Q: The target is a DUF3368 domain-containing protein from a Methanophagales archaeon, or possibly one domain of it: MYNIVKRIIMDAMTVIHLSKITLLRSLVENMEVVIPRKVFKESVKDSLGRYNDALITDGLIREGRIMVLDANVDRIKEIERFGMTGGEAEAVALYMDGKYDAIASDDDVVRENRTLLNLKVIGTPSIVKWMFEEGIIAKKKAVEGLEELKKISWFERGLLDRIIAEVEIDE

The starting design is a 67-residue minibinder: NDEDFAYLVRFFIKVLVTALKNGVPEEELRKQLIKVLKYNDKKGKTQEEFDAIFDELIEQAKEKLAQ

Co-folded model of the target and the binder:
Amino acid sequence: MYNIVKRIIMDAMTVIHLSKITLLRSLVENMEVVIPRKVFKESVKDSLGRYNDALITDGLIREGRIMVLDANVDRIKEIERFGMTGGEAEAVALYMDGKYDAIASDDDVVRENRTLLNLKVIGTPSIVKWMFEEGIIAKKKAVEGLEELKKISWFERGLLDRIIAEVEIDE
Amino acid sequence: NDEDFAYLVRFFIKVLVTALKNGVPEEELRKQLIKVLKYNDKKGKTQEEFDAIFDELIEQAKEKLAQ
Repeated sequence: MYNIVKRIIMDAMTVIHLSKITLLRSLVENMEVVIPRKVFKESVKDSLGRYNDALITDGLIREGRIMVLDANVDRIKEIERFGMTGGEAEAVALYMDGKYDAIASDDDVVRENRTLLNLKVIGTPSIVKWMFEEGIIAKKKAVEGLEELKKISWFERGLLDRIIAEVEIDE
Repeated sequence: NDEDFAYLVRFFIKVLVTALKNGVPEEELRKQLIKVLKYNDKKGKTQEEFDAIFDELIEQAKEKLAQ
């Protein structure tokens, strides 16, 4: 089947979560992934001596599987007025200045602004479900990733259990 | 920061034009933009003052949309 390659921007927490549940490589091998420079600095470079997930992500960047881009400073300032900061503000700024299918973000403030700023936002649990629906990962891998996410994150357990059930039902 | 404020007002109008084109209800835009205005407010404006600011911004957005 012939598919159009999707292009997304990821904030720091989604990169970290997907790396920790061992699904980041599967994602970046099947779509174009962009991260803002601030996300790279905070989640990768500043973390290299401490966390294996930072080493994995850095490797993917060196392989050219993840692109690191700079956001426009003036756009960042505008976005910060909506209560977003750091890598989240840079991700939204890149999104508004370019053409992307979604922003991968687990941040509540980003989500709260999606209607006013016309943002297509997808969180880590929905990304895992989406990879399963697209045939990128098998059902077993998706369920295992979501179960692991329960152990390492602050997502509501009811949310994760609901998404797991949706994945298990889908044939 | 007067230059920053004027720039921010123009950005708010652009945001509202896009949202109106996308069919977002005006009352939803009022709620969301006033929340943003409150986040940036250092003077303790009243709700009536926020509504007046929104009324001006949405009218300007509607004028731009009609062009």

How does it sit?

A: Its first two helices lie against a mostly helical patch. Binder Phe11, Phe12 and Val36 surround target Phe82, and Val15 meets target Leu116 and Leu117. Binder Tyr7 hydrogen-bonds to target Glu78, while Asn40 and Gln32 bond to the backbones of target Arg81 and Leu116, respectively. All structures and binding effects here are computed predictions, not measurements.

Q: Quick sanity check on the opening round, Val15 to Ala, Ala19 to Tyr and Lys35 to Tyr: gain, loss, or wash?

A: A large predicted loss, with no reliable placement of the binder. Alanine may leave a gap beside target Leu116 and Leu117, and the tyrosines may crowd positions that only graze target Leu116 and Glu112. The starting design remains the incumbent.

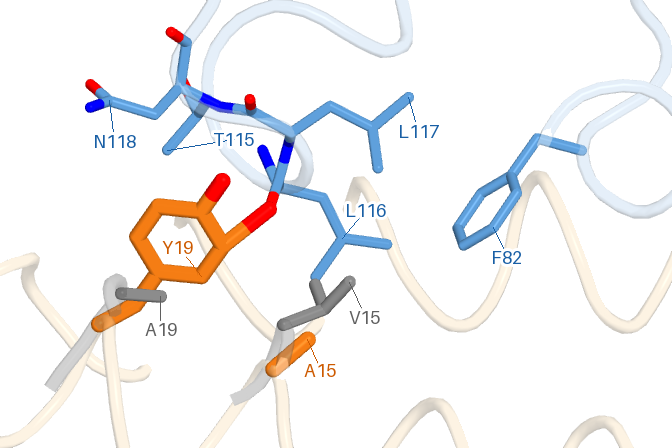
Ala19 to Tyr and Val15 to Ala near target Phe82, Leu116 and Leu117, with old side chains gray, new ones orange and target residues blue. Dashes in these pictures mark polar contacts in a single prediction; the discussion ignores those that don't recur across predictions.

Q: Before I order Leu8 to Ile, Glu28 to Gln and Leu33 to Met, do they hurt binding?

A: No, they are predicted to help, and all three enter the incumbent. Ile8 keeps target Arg81 and adds Glu78, Met33 settles against the previously grazed target Leu116, and Gln28 brushes target Thr115. Binder Phe12 gains target Arg81 and binder Lys35 forms a salt bridge with target Glu112, though Gln32 loses its backbone bond. Fuller packing plausibly explains the gain, but no replacement can be singled out.

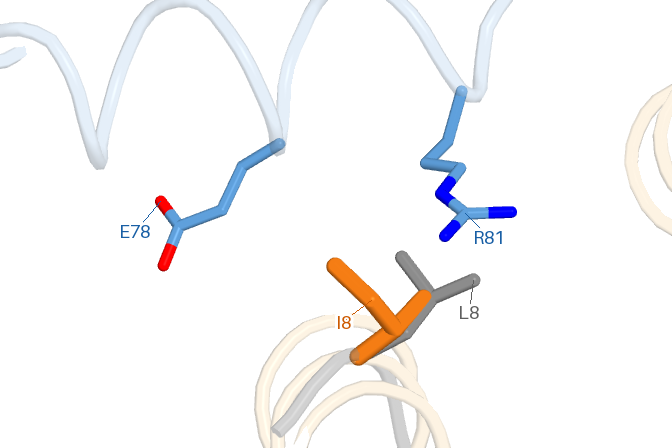
Leu8 to Ile beside target Glu78 and Arg81.

Q: If we make Phe12 to Gln, Asn40 to Ser and Leu57 to Gln, do we lose affinity?

A: Yes, predicted affinity falls sharply, and the binding position becomes uncertain. The incumbent's Phe12 covers target Arg81 and Phe82, while Asn40 hydrogen-bonds to Arg81, backbone included. Both supports change at once. Leu57 has no steady target contact, so glutamine there might instead disturb the binder's fold.

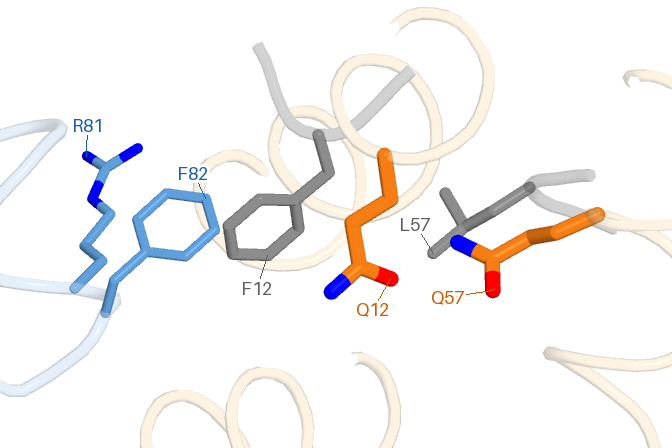
Phe12 to Gln and Leu57 to Gln, with target Arg81 and Phe82.

Q: Are Phe12 to Leu, Gln32 to Arg and Tyr39 to Leu expected to increase affinity?

A: No, a large decrease is expected. Leu12 keeps target Phe82 but loses Arg81, Leu39 only skims target Arg81 and Gly83, and Ile8 loses target Glu78. Arg32 gains a hydrogen bond to target Glu112's backbone, and Gln28 one to target Thr115, but these apparently cannot offset the lost aromatic packing.

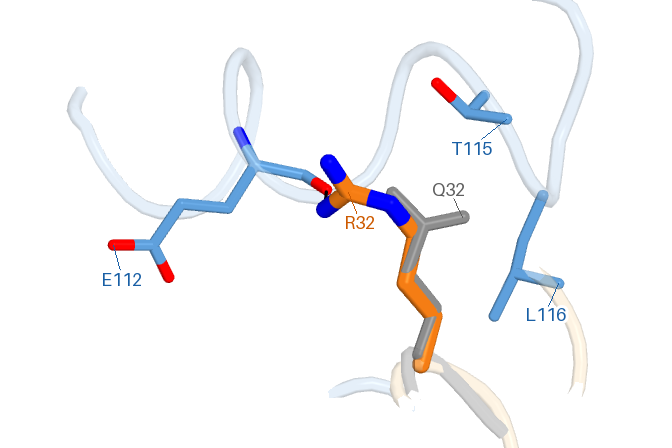
Gln32 to Arg near target Glu112, Thr115 and Leu116.

Q: Might Leu16 to His with Asn40 to Thr bind more poorly?

A: Yes, much poorer binding is expected, without a dependable bound arrangement. Threonine may be too short to reproduce Asn40's bonds to target Arg81, and histidine brings polarity to where Leu16 lightly touches target Leu116. Either could be responsible.

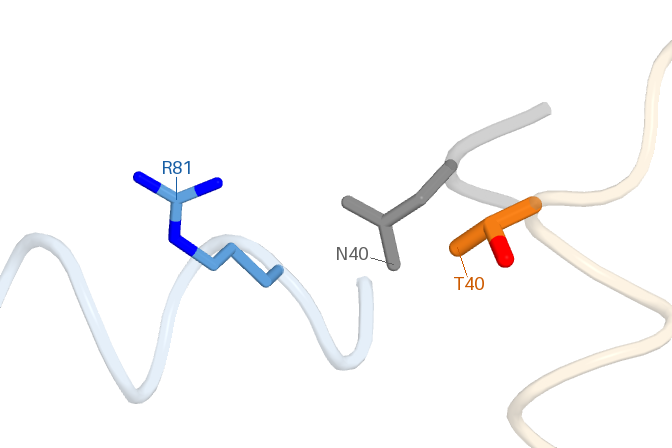
Asn40 to Thr beside target Arg81.

Q: Tell me what Phe12 to Leu with Gln28 to Glu does to affinity.

A: It lowers predicted affinity. Position 28 brushes target Thr115 either way, while Leu12 again loses target Arg81 and Ile8 again loses target Glu78. The repetition suggests that a broad ring at 12 supports this patch better than leucine does.

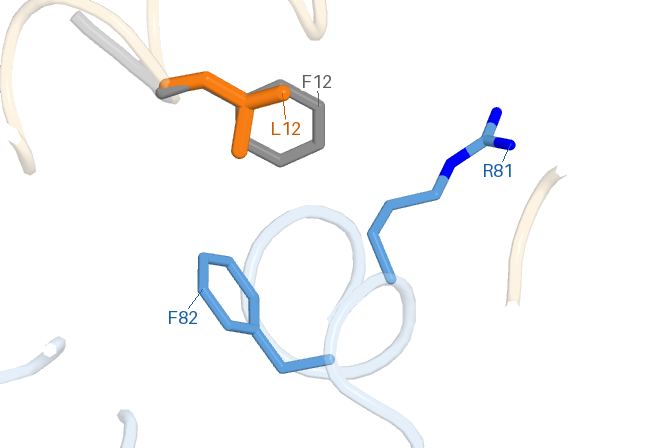
Phe12 to Leu beside target Arg81 and Phe82.

Q: Ile8 to Trp and Phe12 to Tyr: gain, loss, or wash?

A: A predicted wash, so the incumbent stays. Trp8 adds target Lys77 to Glu78 and Arg81. Tyr12 keeps a ring against target Phe82 and trades packing on Arg81 for a hydrogen bond. However, Phe11 loses target Met96 and Asn40 loses a bond to target Arg81, so gains and losses may cancel.

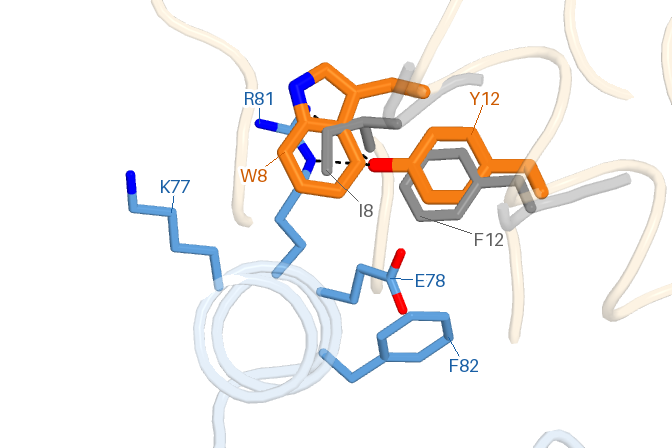
Ile8 to Trp and Phe12 to Tyr, with target Lys77, Glu78, Arg81 and Phe82.

Q: Before Ala19 to Val and Met33 to Gln go on the order sheet, do they hurt binding?

A: Yes, predicted binding suffers badly, and no trustworthy complex emerges. Both positions face target Leu116, Met33 closely and Ala19 lightly. Glutamine probably suits that greasy side chain less well than methionine, and branched valine may crowd the space alanine occupies.

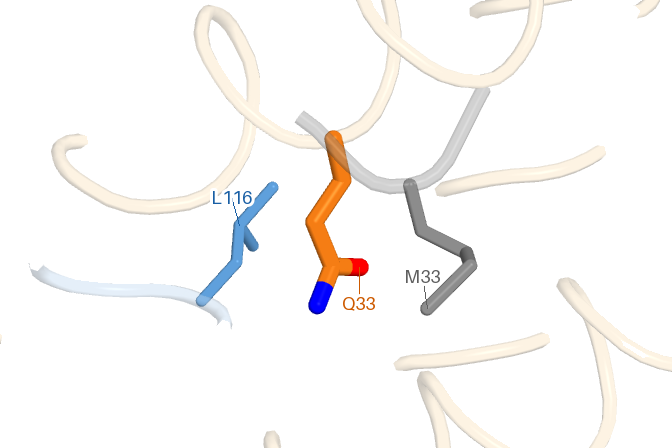
Met33 to Gln beside target Leu116.

Q: If we make Phe11 to Val, Thr18 to Ser and Asn40 to Gln, do we lose affinity?

A: Yes, the predicted drop is steep, and the binder's placement is unresolved. Valine probably cannot span target Glu78, Phe82 and Met96 as Phe11 does. Serine also removes a methyl group where Thr18 meets target Asn118, and glutamine may overshoot Asn40's bonding position at target Arg81.

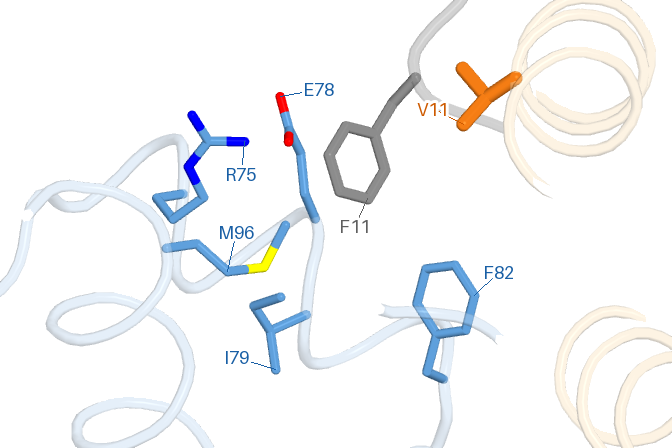
Phe11 to Val among target Glu78, Ile79, Phe82 and Met96.

Q: Are Phe11 to His and Val15 to Asn expected to increase affinity?

A: No, a large decrease is expected, with no convincing docking. Phe11 lies against target Phe82 and Met96, and Val15 against target Leu116 and Leu117. The replacements are roughly similar in size but polar, so the likely cost is burying polar groups against hydrophobic surface.

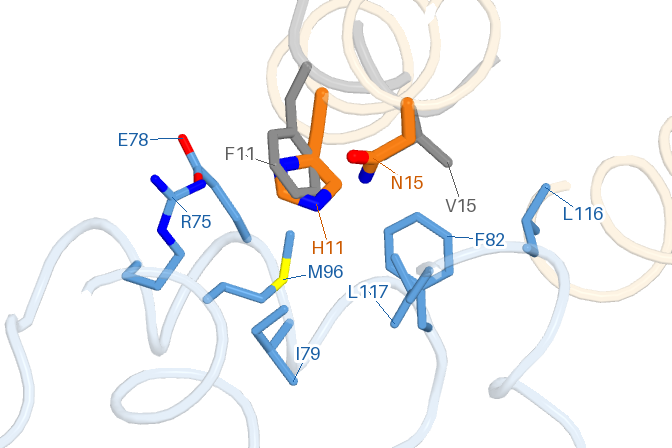
Phe11 to His and Val15 to Asn, laid onto the earlier design's pose, with target Phe82, Met96, Leu116 and Leu117.

Q: Might Val24 to Ala with Gln32 to Lys bind more poorly?

A: Yes, poorer binding is expected. Val24, in a binder loop, rests against target Thr115, which alanine scarcely reaches. Lys32 lies closer against target Thr115 and Leu116 than glutamine does, so the lost valine contact is a plausible cause, though lysine's charge could also matter.

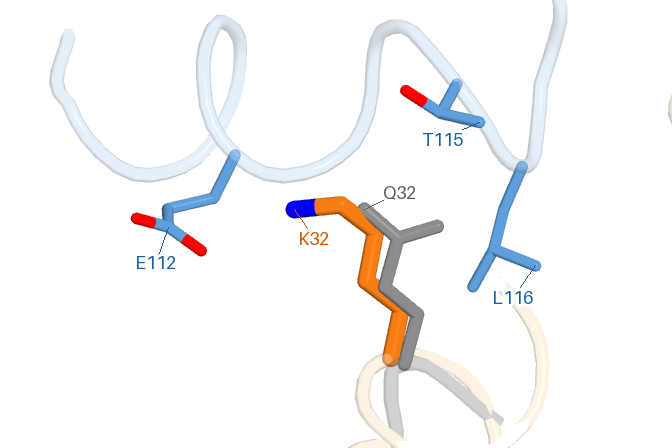
Gln32 to Lys near target Glu112, Thr115 and Leu116.

Q: What do Ile8 to Leu and Phe12 to Asn do to affinity?

A: They lower it greatly in the prediction. Leu8 keeps target Arg81 but gives up Glu78. Small, polar Asn12 loses target Arg81 and hardly reaches Phe82, which again points to a need for a ring there.

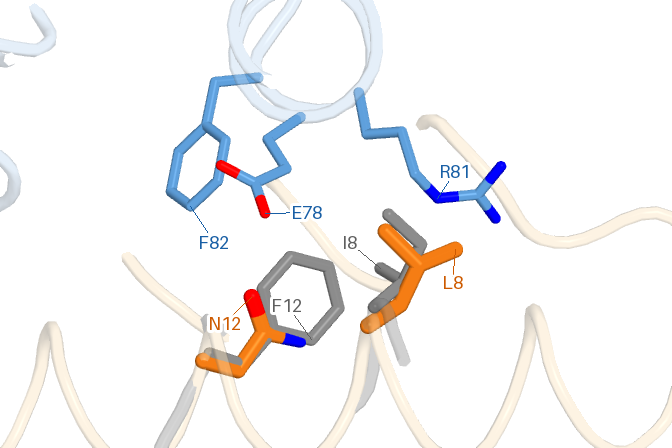
Ile8 to Leu and Phe12 to Asn, with target Glu78, Arg81 and Phe82.

Q: Quick check on Phe5 to Glu and Gln32 to Glu: gain, loss, or wash?

A: A predicted gain, and both join the incumbent. Phe5 makes no steady target contact, whereas Glu5 forms a salt bridge with positively charged target Arg81. Glu32 rests against target Leu116, which glutamine only brushes. The charge pairing is an appealing explanation, but this round cannot separate the two.

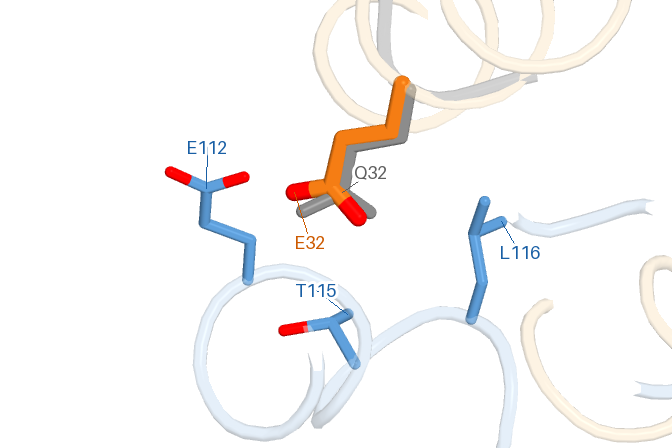
Gln32 to Glu near target Glu112, Thr115 and Leu116.

Q: Before I order Asp4 to Glu, Glu63 to Ile and Lys64 to Leu, do they hurt binding?

A: No, they are predicted to be essentially neutral, and the incumbent stays. The longer Glu4 forms a salt bridge with target Arg81 that aspartate lacks, perhaps adding little because Glu5 already pairs with it. Positions 63 and 64, on the third helix, make no steady target contact either way.

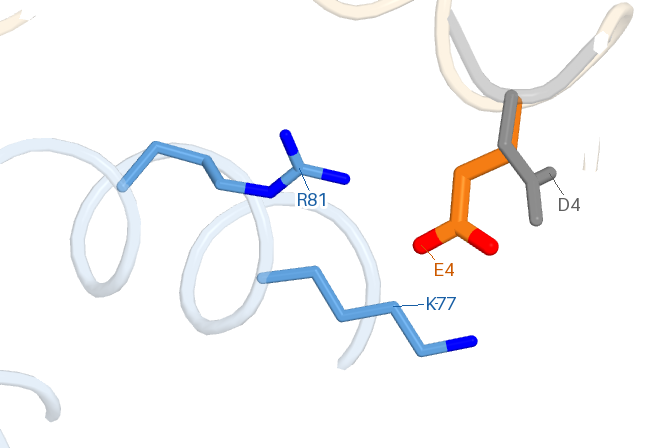
Asp4 to Glu near target Lys77 and Arg81.

Q: If we make Glu5 to Lys, Glu32 to Lys and Tyr39 to Phe, do we lose affinity?

A: Yes, predicted affinity falls. Lys5 loses the salt bridge and puts a like charge near target Arg81, the likeliest cause. Lys32 keeps target Leu116 and adds Thr115, while Phe39 retains tyrosine's contacts with target Arg81 and Gly83.

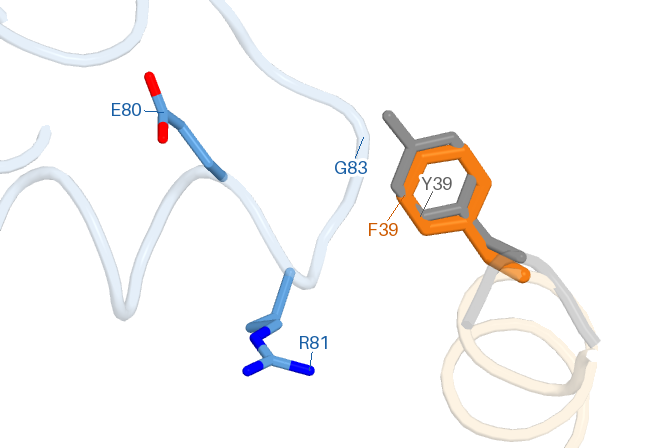
Tyr39 to Phe beside target Glu80, Arg81 and Gly83.

Q: Are Val9 to Thr and Asn40 to Ser expected to increase affinity?

A: No, a decrease is expected. Ser40 still hydrogen-bonds to target Arg81 but loses asparagine's backbone bond and packing there, and binder Tyr39 also loses Arg81. Position 9 has no steady target contact either way, so the shorter side chain at 40 is the stronger suspect.

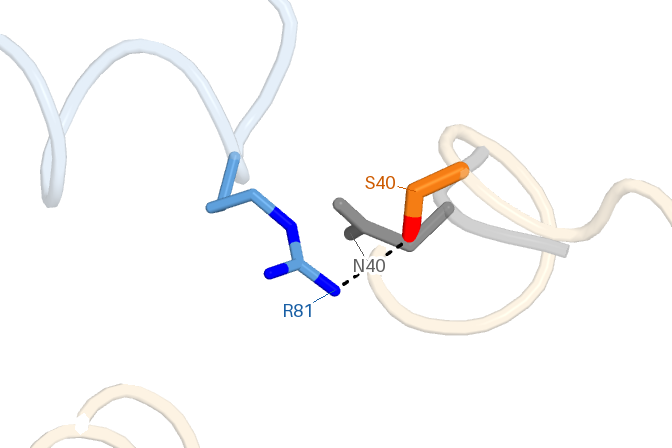
Asn40 to Ser beside target Arg81.

Q: Which design comes out best overall?

A: The incumbent carrying Phe5 to Glu, Leu8 to Ile, Glu28 to Gln, Gln32 to Glu and Leu33 to Met. It is predicted to bind far better than the start, with a confidently modelled interface.

Its sequence: NDEDEAYIVRFFIKVLVTALKNGVPEEQLRKEMIKVLKYNDKKGKTQEEFDAIFDELIEQAKEKLAQ

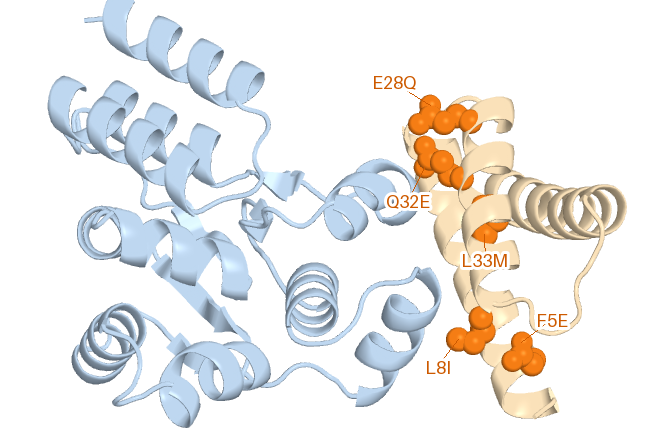
The whole final complex, with the target pale blue, the binder pale orange and side chains that differ from the start as orange spheres.

Q: What does this target want from a binder?

A: The predictions favor hydrophobic cover over target Phe82, Met96, Leu116 and Leu117, supplied by binder rings at 11 and 12 and by Val15, Met33 and Val36. Glu32 adds contact with target Leu116, and Val24 with target Thr115.

Around target Arg81, they favor an acid at binder position 5, Ile8 and rings at 12 and 39 alongside, and Asn40 bonding to the backbone. At the edges, binder Tyr7 and Asn22 hydrogen-bond to target Glu78 and Asn118, respectively.

They argue against smaller or strongly polar side chains in the hydrophobic center, extra bulk at 19, a positive charge at 5, and serine, threonine or glutamine at 40. Because replacements come in groups, each preference is an inference, and extra contacts alone do not guarantee better predicted binding.